# Mutating a minibinder against shikimate kinase

Target, a bacterial shikimate kinase: MKQSKKRTNEEAETTDPATSSRSGDASRTGRPAYQLARPVFFVGFMVAGKTSTARRLARTCGVASVDLDTFIERREGKTINQIFAEIGEDGFRAMETDVLRDFSQRDPLLISCGGGVVLRPENREILKSSGFVVYLKVTADQAFARVGDVSSRPLFRDLDTARKTIEGRLPMYEEVADVMVDTVGKNIPAVAREVRQALEREGVLWQQK

Starting binder, 78 residues: MTLGFRALNDPKLAEEIQKAAEEVLKDSGAGEIKVEASEDGEYVTVYFPGPTKEEKEDKKLTAEDIFKALKVLREKAR

This is the structural model for those sequences.
């Protein structure tokens, strides 16, 4: 698989076999270009650092990342909480499925998924069939250690409810995962490095020569 | 959305990307886009703040808009 570049015309007059795009990329960005073989989905609770990890990896490898919840919010001009209030969770999950499917069918990106993306069986099938799934693991106790910073979110308004939600979702994350990366005791750079190594090992991410 | 693209401390590159992305997306639901170089100059972030109230009545941001912007970034990175 190659970086998607439609009908490319890069200084297109070159007829030389030395049309190596890698030297051009390095001269402008200062980092070697990487390619993704297929979409990479980050799943796990929102406190697992999915978006931060995906952004770090995007930066260090020169690939793109998108956060699906942020995309939905920008498309709708509303927060997730407002969407829930107006059309309910089922309405939001329908949007989430449509957006997940759309991004899964396009050129590969790093894609951060909302914590509840695994709730619909249809979403689990899209994740498993279309890309490579990275599950960033936290324990229920690690998620609770971070609740004070996220207690304004609907998921964590009641500690007993938060624990049950966390525990109920864990098997679903495990079901879809191609790799699980433990985040306990690690900062974002360390987690991103482990993810990069796993993606390279599986042939999902590679550096053009 | 964040697109990882190192700017190499070239403020003209961010400006070029801004202009090119605005031209490609001018008839889309992307609304006013913003391209910012990171404080350390290591990457460029493209923000889609969403349509204004007026634009919202006509079009919504789509995945196509994201990928059009990404194409611009990749072309400028070469």
């Amino acid at each position: 698989m190659k970086q998607s570049k439609k009908r490319t015309n890069e200084e297109a007059e070159t007829t030389d076999p030395a049309t190596s795009s890698r030297s051009g990329d390095a001269s402008r960005t200062g980092r070697p270009a990487y390619q993704l073989a297929r979409p990479v989905f980050f799943v796990g609770f929102m406190v697992a650092g999915k978006t931060s990890t995906a952004r770090r990896l995007a930066r260090t490898c020169g690939v793109a990342s998108v956060d699906l919840d942020t995309f939905i919010e920008r498309r709708e001009g509303k927060t997730i909480n407002q969407i829930f209030a107006e059309i309910g969770e089922d309405g939001f999950r329908a949007m989430e499925t449509d957006v997940l499917r759309d991004f899964s069918q396009r050129d590969p990106l790093l894609i951060s998924c909302g914590g509840g993306v695994v709730l619909r069986p249809e979403n689990r099938e899209i994740l498993k069939s279309s890309g490579f799934v990275v599950y960033l693991k936290v324990t229920a106790d690690q998620a609770f250690a971070r609740v004070g910073d996220v207690s304004s979110r609907p998921l964590f308004r009641d500690l007993d409810t938060a624990r049950k939600t966390i525990e109920g979702r864990l098997p679903m994350y495990e079901e879809v995962a191609d790799v699980m990366v433990d985040t306990v005791g690690k900062n974002i750079p360390a987690v991103a490095r482990e993810v990069r190594q796993a993606l390279e090992r599986e042939g999902v991410l590679w550096q053009q020569k | 959305m964040t697109l990882g693209f190192r700017a190499l401390n070239d403020p003209k590159l961010a400006e070029e990307i801004q202009k090119a992305a605005e031209e490609v997306l001018k008839d889309s639901g992307a609304g006013e886009i913003k391209v910012e170089a990171s404080e350390d100059g290591e990457y460029v972030t493209v923000y889609f703040p969403g349509p204004t109230k007026e634009e919202k009545e006509d079009k919504k941001l789509t995945a196509e808009d994201i990928f059009k912007a990404l194409k611009v970034l990749r072309e400028k990175a070469r």

The site on the target includes a stretch from Arg55 to Val66, a helix bearing Phe71, Arg74 and Arg75, a patch from Asp102 to Leu109, and a loop around Arg31. All structures and binding changes here are computational predictions, not observations. Each mutant of the binder is compared with the reference, the best design so far, and its mutations are kept only if it does better.

## 1. L3K

Q: What would you expect L3K to do to binding strength, if anything?

A: Probably weaken it greatly, and no reliable complex is predicted. Binder Leu3, on the first strand, rests against target Ala64. Lysine may fail because it brings positive charge to a nonpolar contact in an arginine-rich site.

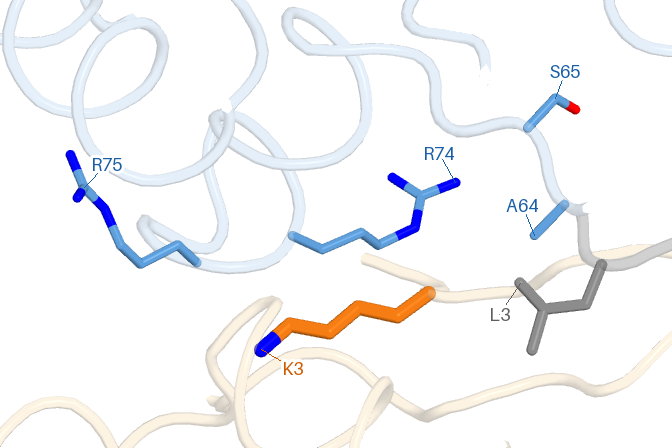
L3K overlaid on the reference pose near target Ala64 and Ser65, with the old side chain gray, the new one orange and target residues blue. These views use one predicted model apiece and draw its polar contacts as dashes; the text goes by what most predictions agree on, which may be fewer bonds.

## 2. L61Y

Q: Is L61Y something I'd regret ordering, binding-wise?

A: Probably; predicted binding gets worse. Binder Leu61, in a loop, lies against target Phe71 and Arg75. Tyrosine keeps Phe71 but trades Arg75 for Arg74 as the binder shifts, suggesting that the larger ring fits awkwardly.

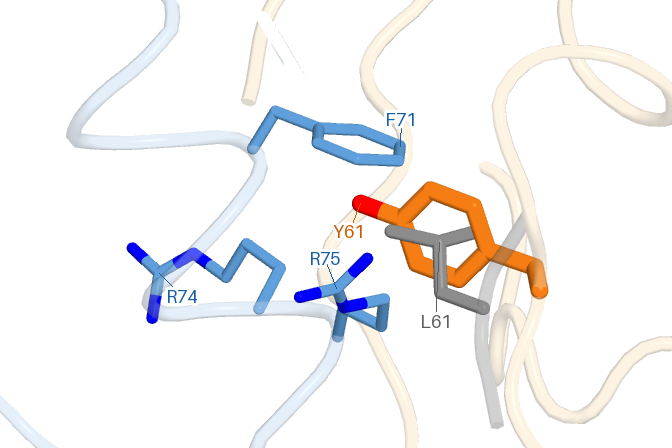
L61Y with target Phe71, Arg74 and Arg75.

## 3. L3A/L8F/I66Y/L70Y

Q: Does L3A/L8F/I66Y/L70Y undermine what the reference does well?

A: Yes, in the model it does. Binder Ala3 only grazes target Ala64, and Phe8, like the leucine it replaces, makes little contact. On the binder's third helix, Tyr66 keeps target Phe71 but loses Phe103, while Tyr70 still meets Ala64. The pose moves, adding contacts with target Thr60 and Arg74 but breaking binder Glu64's salt bridge to target Arg106. No single mutation can be blamed.

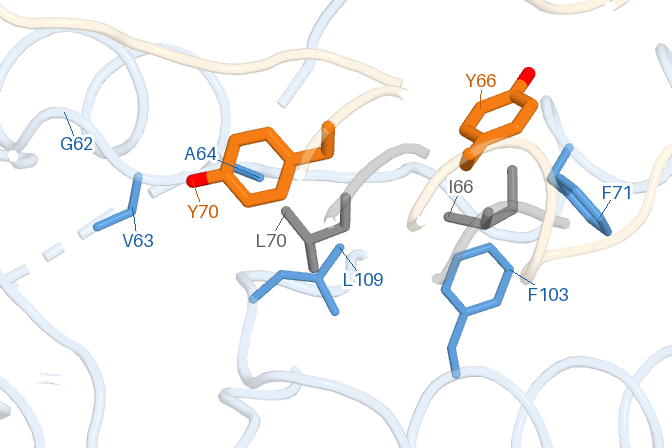
L70Y and I66Y with target Ala64, Phe71 and Phe103.

## 4. F67Y

Q: Is the F67Y mutant predicted to bind less well than the reference?

A: No, comparable binding is predicted. Both rings reach from the binder's third helix to target Phe103, Arg106, Asp107 and Leu109. Tyrosine adds a hydrogen bond to the Asp107 backbone, perhaps only repaying the cost of shedding water.

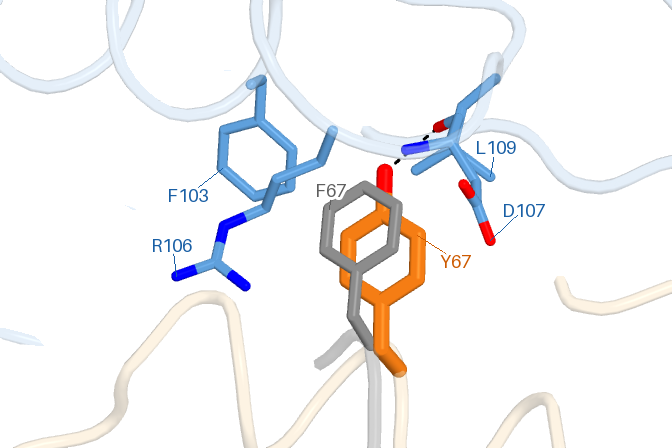
F67Y with target Phe103, Arg106, Asp107 and Leu109.

## 5. G4I/F5V/R6G/L70A

Q: After G4I/F5V/R6G/L70A, how well is this binder predicted to bind?

A: Better than before in the model, and this mutant becomes the reference. The binder's first strand repositions. Gly4 had a backbone hydrogen bond to target Val63; Ile4 instead takes over Thr2's bond to target Ser65 and leans on Arg55. Binder Val5 meets target Ala64, whereas Phe5 had no lasting contact. Losing binder Arg6 sacrifices contacts with target Thr29 and Arg31 but removes a positive charge beside the latter. Binder Ala70 largely withdraws from target Ala64. Better strand packing and less repulsion are plausible causes, though neither is tested alone.

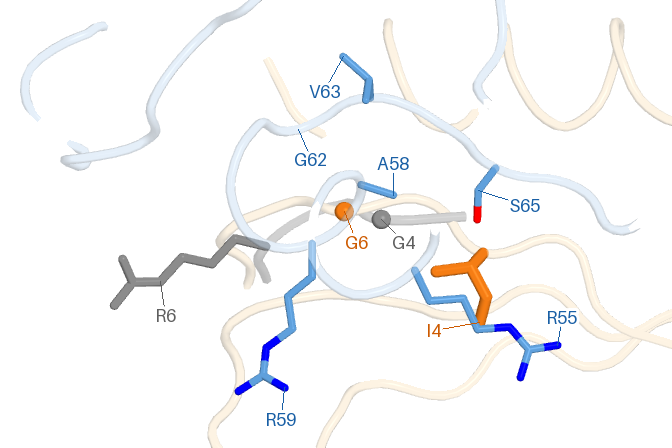
R6G and G4I, with the old binder overlaid on the new pose, near target Arg55, Arg59, Val63 and Ser65.

## 6. L3T

Q: What would you expect L3T to do to the strength of binding?

A: It is predicted to strengthen it, so L3T joins the reference. Binder Leu3 now only brushes target Ala64 through Val66, whereas threonine hydrogen-bonds to Arg55. The pose shifts again: binder Thr2 gains hydrogen bonds to the backbone of target Thr70 and Phe71, and Val5 now pairs with target Ser65. A small, uncharged polar side chain seems to suit this arrangement.

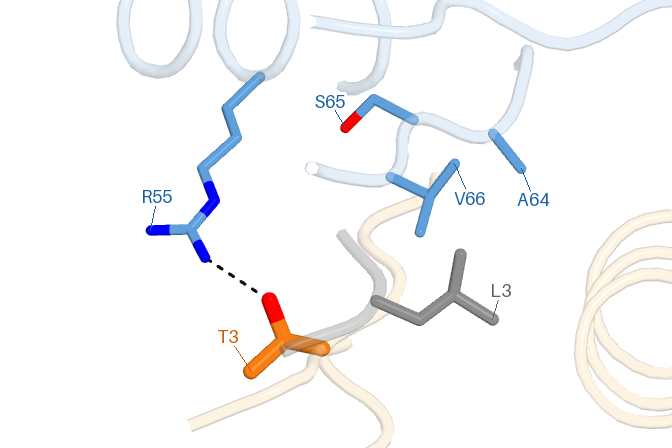
L3T with target Arg55, Ala64, Ser65 and Val66.

## 7. T2L/I4E/D10Y/L61D

Q: Would I regret ordering T2L/I4E/D10Y/L61D?

A: Probably; predicted binding gets far worse, with no dependable pose. Binder Thr2 loses its hydroxyl, and acids replace Ile4 and Leu61, which cover target Ala64 and Phe71 respectively. Any of these could be costly. Binder Asp10 has no stable contact to lose.

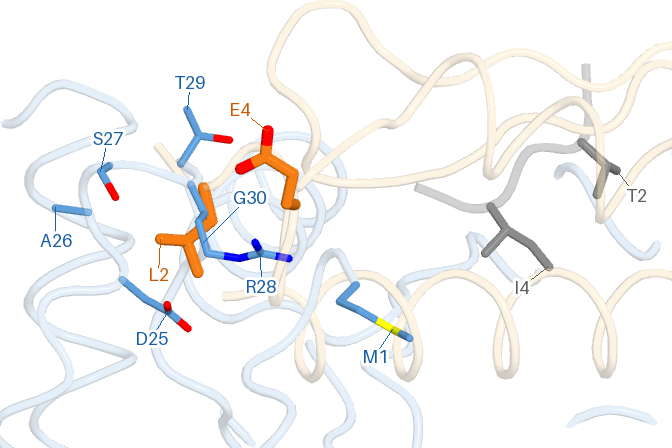
T2L and I4E overlaid on the reference pose, with target Met1 and Asp25 through Gly30.

## 8. Y47K

Q: Does Y47K undermine the reference's hold on the target?

A: Yes, the prediction is that it does. Neither side chain on the binder's third strand touches the target consistently, and small gains appear elsewhere, at target Arg59 and Thr29. The contacts do not explain this result.

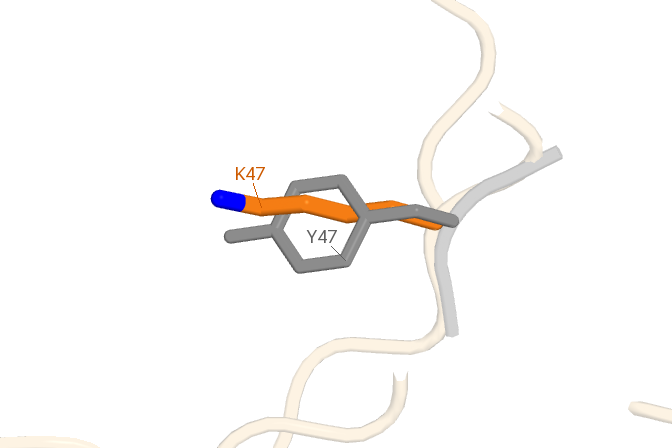
Y47K, with no target residue near enough to draw.

## 9. N9Q/D10V/K60H/L61Q

Q: Is N9Q/D10V/K60H/L61Q expected to bind less well than the reference?

A: Yes, much weaker binding is predicted, and the placement becomes uncertain. In the reference, binder Asn9 hydrogen-bonds to the backbone of target Arg31, Lys60 forms a salt bridge with target Glu76, and Leu61 covers target Phe71. Mostly neutral histidine and polar glutamine may be poor substitutes for the last two, but the effects cannot be separated.

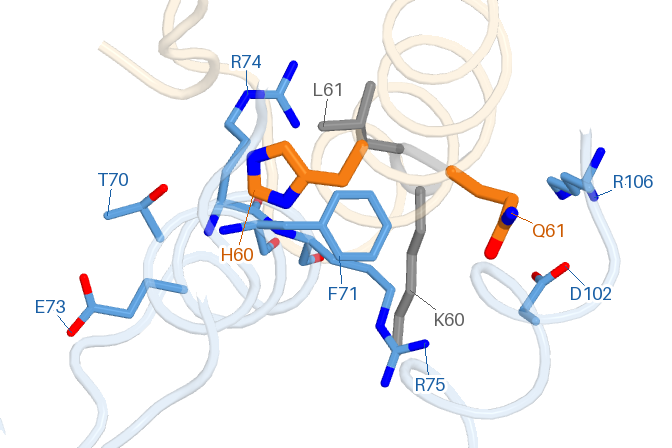
K60H and L61Q overlaid on the reference pose near target Phe71, Arg74 and Arg75.

## 10. F67H

Q: After F67H, how well is the binder expected to bind?

A: About as well as before, the model suggests. Binder Phe67 now rests only on target Asp107. Histidine also reaches Phe103, Arg106 and Leu109 and hydrogen-bonds to the Asp107 backbone. As with tyrosine, more contact brings no predicted advantage.

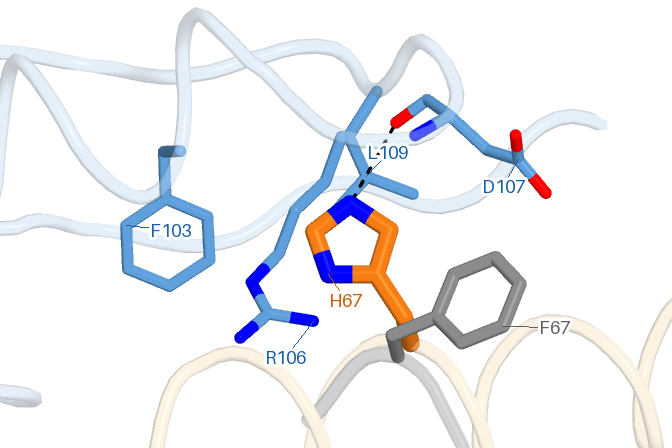
F67H with target Phe103, Arg106, Asp107 and Leu109.

## 11. V5W/G31P/L61Q/E64Y

Q: What would you expect V5W/G31P/L61Q/E64Y to do to binding?

A: Probably weaken it sharply; no convincing pose is predicted. Binder Val5 sits against target Arg55 and Ala58 while pairing with Ser65, so tryptophan may crowd the strands apart. Binder Leu61 again turns polar, and proline restricts the loop near target Arg74. Binder Glu64 has little contact to lose. The culprit remains unclear.

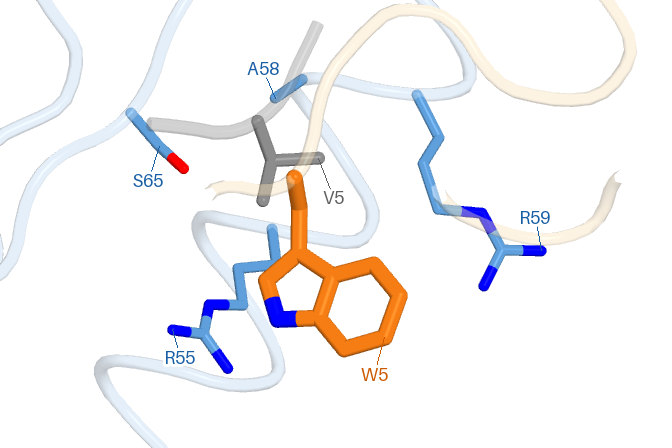
V5W overlaid on the reference pose near target Arg55, Ala58, Arg59 and Ser65.

## 12. Y43P/K56D/L61R/A63S

Q: Is Y43P/K56D/L61R/A63S an order I'd regret?

A: Probably; computed binding falls steeply, leaving no trustworthy pose. Proline removes binder Tyr43's ring from target Arg59 and may disrupt the third strand. Binder Arg61 would put positive charge near target Arg74, and Ser63 adds polarity where alanine nestles against target Asp102, Phe103 and Arg106. Binder Lys56 has no regular partner on the target. Several causes are possible.

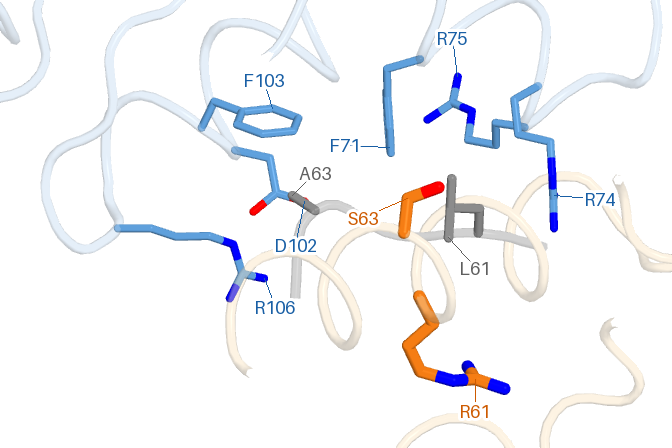
A63S and L61R overlaid on the reference pose near target Phe71, Arg74, Phe103 and Arg106.

## 13. L8Y/A30Q/F48Y/E64W

Q: Does L8Y/A30Q/F48Y/E64W undermine what the reference achieves?

A: Yes, severely in the model, which finds no secure placement. Binder Leu8 hydrogen-bonds through its backbone to target Arg31, as Ala30 and Phe48 do to target Arg74. All four replacements are larger and might disturb these close approaches, although none is isolated.

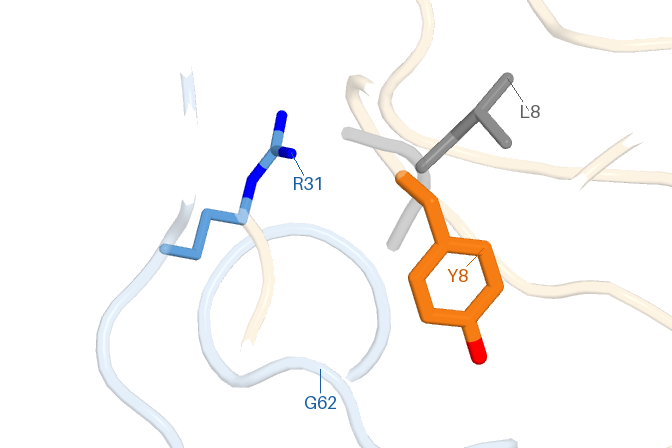
L8Y overlaid on the reference pose near target Arg31 and Gly62.

## 14. T2Q

Q: Is the T2Q mutant predicted to bind less well than the reference?

A: Yes, weaker binding is predicted. Binder Thr2 hydrogen-bonds to the backbone of target Thr70 and Phe71 and nestles against Phe71 and Arg74. Glutamine only skims Thr70, and as the pose shifts, binder Asn9 loses target Gly30 and Arg31. Polarity alone seems insufficient; threonine's short reach probably matters.

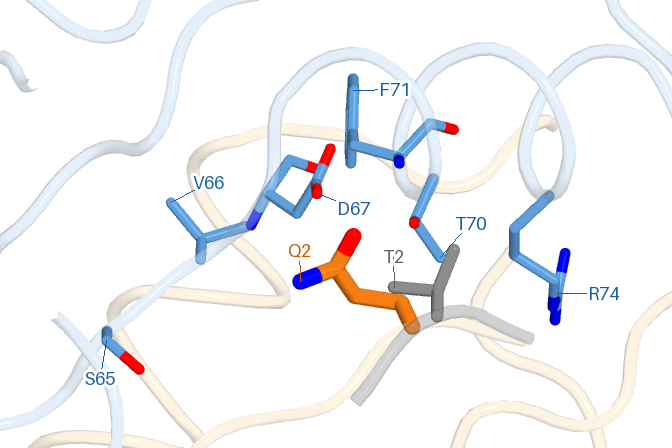
T2Q with target Thr70, Phe71 and Arg74.

## 15. E42I

Q: After E42I, how well is the binder expected to bind?

A: Probably far less well than before, with no credible complex predicted. Binder Glu42, in a loop, holds target Arg31 through a salt bridge, packing and a backbone hydrogen bond. Isoleucine cannot pair with that charge, so this lone mutation points to the acid as an anchor.

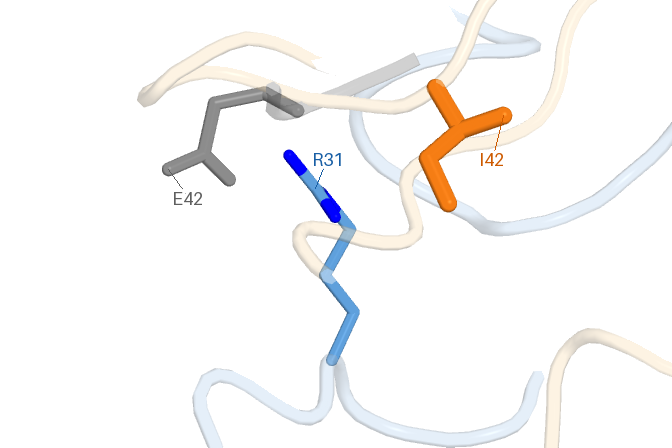
E42I overlaid on the reference pose beside target Arg31.

## 16. F67L

Q: What would you expect F67L to do to binding, if anything?

A: Nothing much, according to the prediction. Binder Leu67 touches target Phe103, Arg106 and Leu109 as well as phenylalanine's partner, Asp107. The position apparently does not require an aromatic ring.

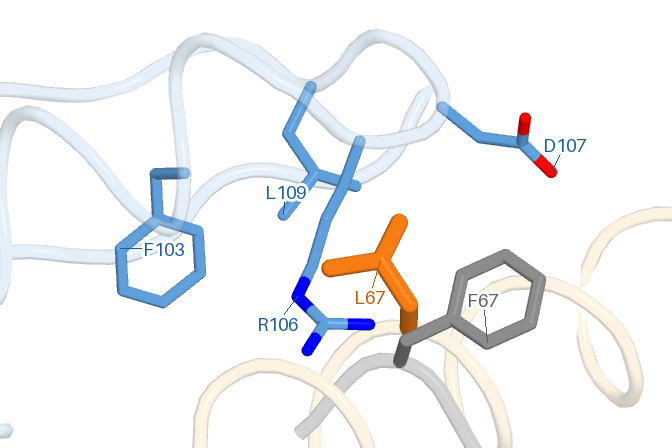
F67L with target Phe103, Arg106, Asp107 and Leu109.

## 17. A7N

Q: Might I regret ordering A7N?

A: Probably; predicted binding gets worse. Binder Ala7, on the first strand, lies against target Arg31. Asparagine keeps that contact, adds target Gly62 and hydrogen-bonds to the Arg59 backbone. These gains do not explain the decline, though burying a larger polar group may carry a cost.

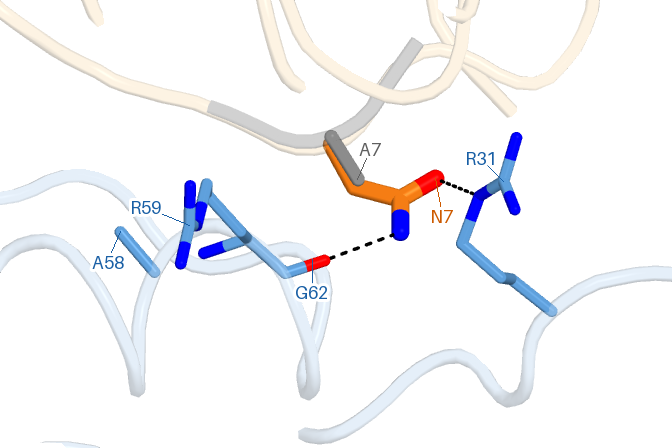
A7N with target Arg31, Arg59 and Gly62.

## The final design

The best design is mutant 6, carrying L3T/G4I/F5V/R6G/L70A. It has a confidently modelled interface and is predicted to bind far better than the starting binder.

Final sequence: MTTIVGALNDPKLAEEIQKAAEEVLKDSGAGEIKVEASEDGEYVTVYFPGPTKEEKEDKKLTAEDIFKAAKVLREKAR

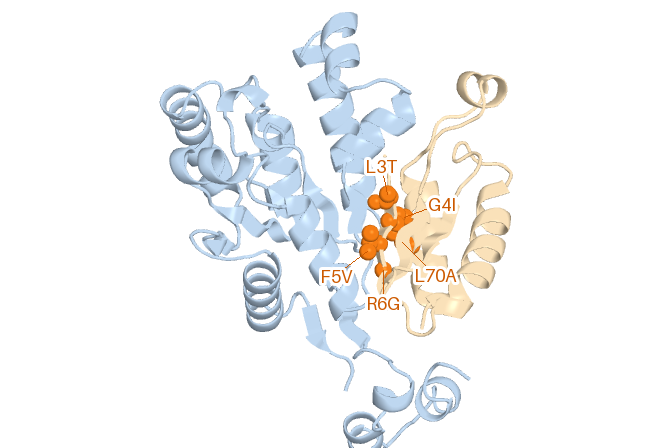
The final complex, with the target pale blue, the binder pale orange and side chains that differ from the start as orange spheres.

## What this target wants

The predictions favor a binder strand paired with target Ser65. Threonines at binder positions 2 and 3 supply hydrogen bonds to the target's Thr70/Phe71 backbone and Arg55, respectively. Nonpolar Ile4 and Val5 cover target Ala64, Arg55 and Ala58, though their benefit is seen only alongside other mutations.

Elsewhere on the binder, the predictions favor an acid at 42 facing target Arg31, leucine at 61 against target Phe71, alanine over asparagine at 7, and tyrosine over lysine at 47. Binder Tyr43, Lys60, Ala63 and Ile66 also carry the interface but are never tested alone. Position 67 accepts phenylalanine, tyrosine, histidine or leucine.

The results suggest avoiding extra positive charge near the target's arginines, added bulk at close contacts, and the assumption that another hydrogen bond must improve predicted binding.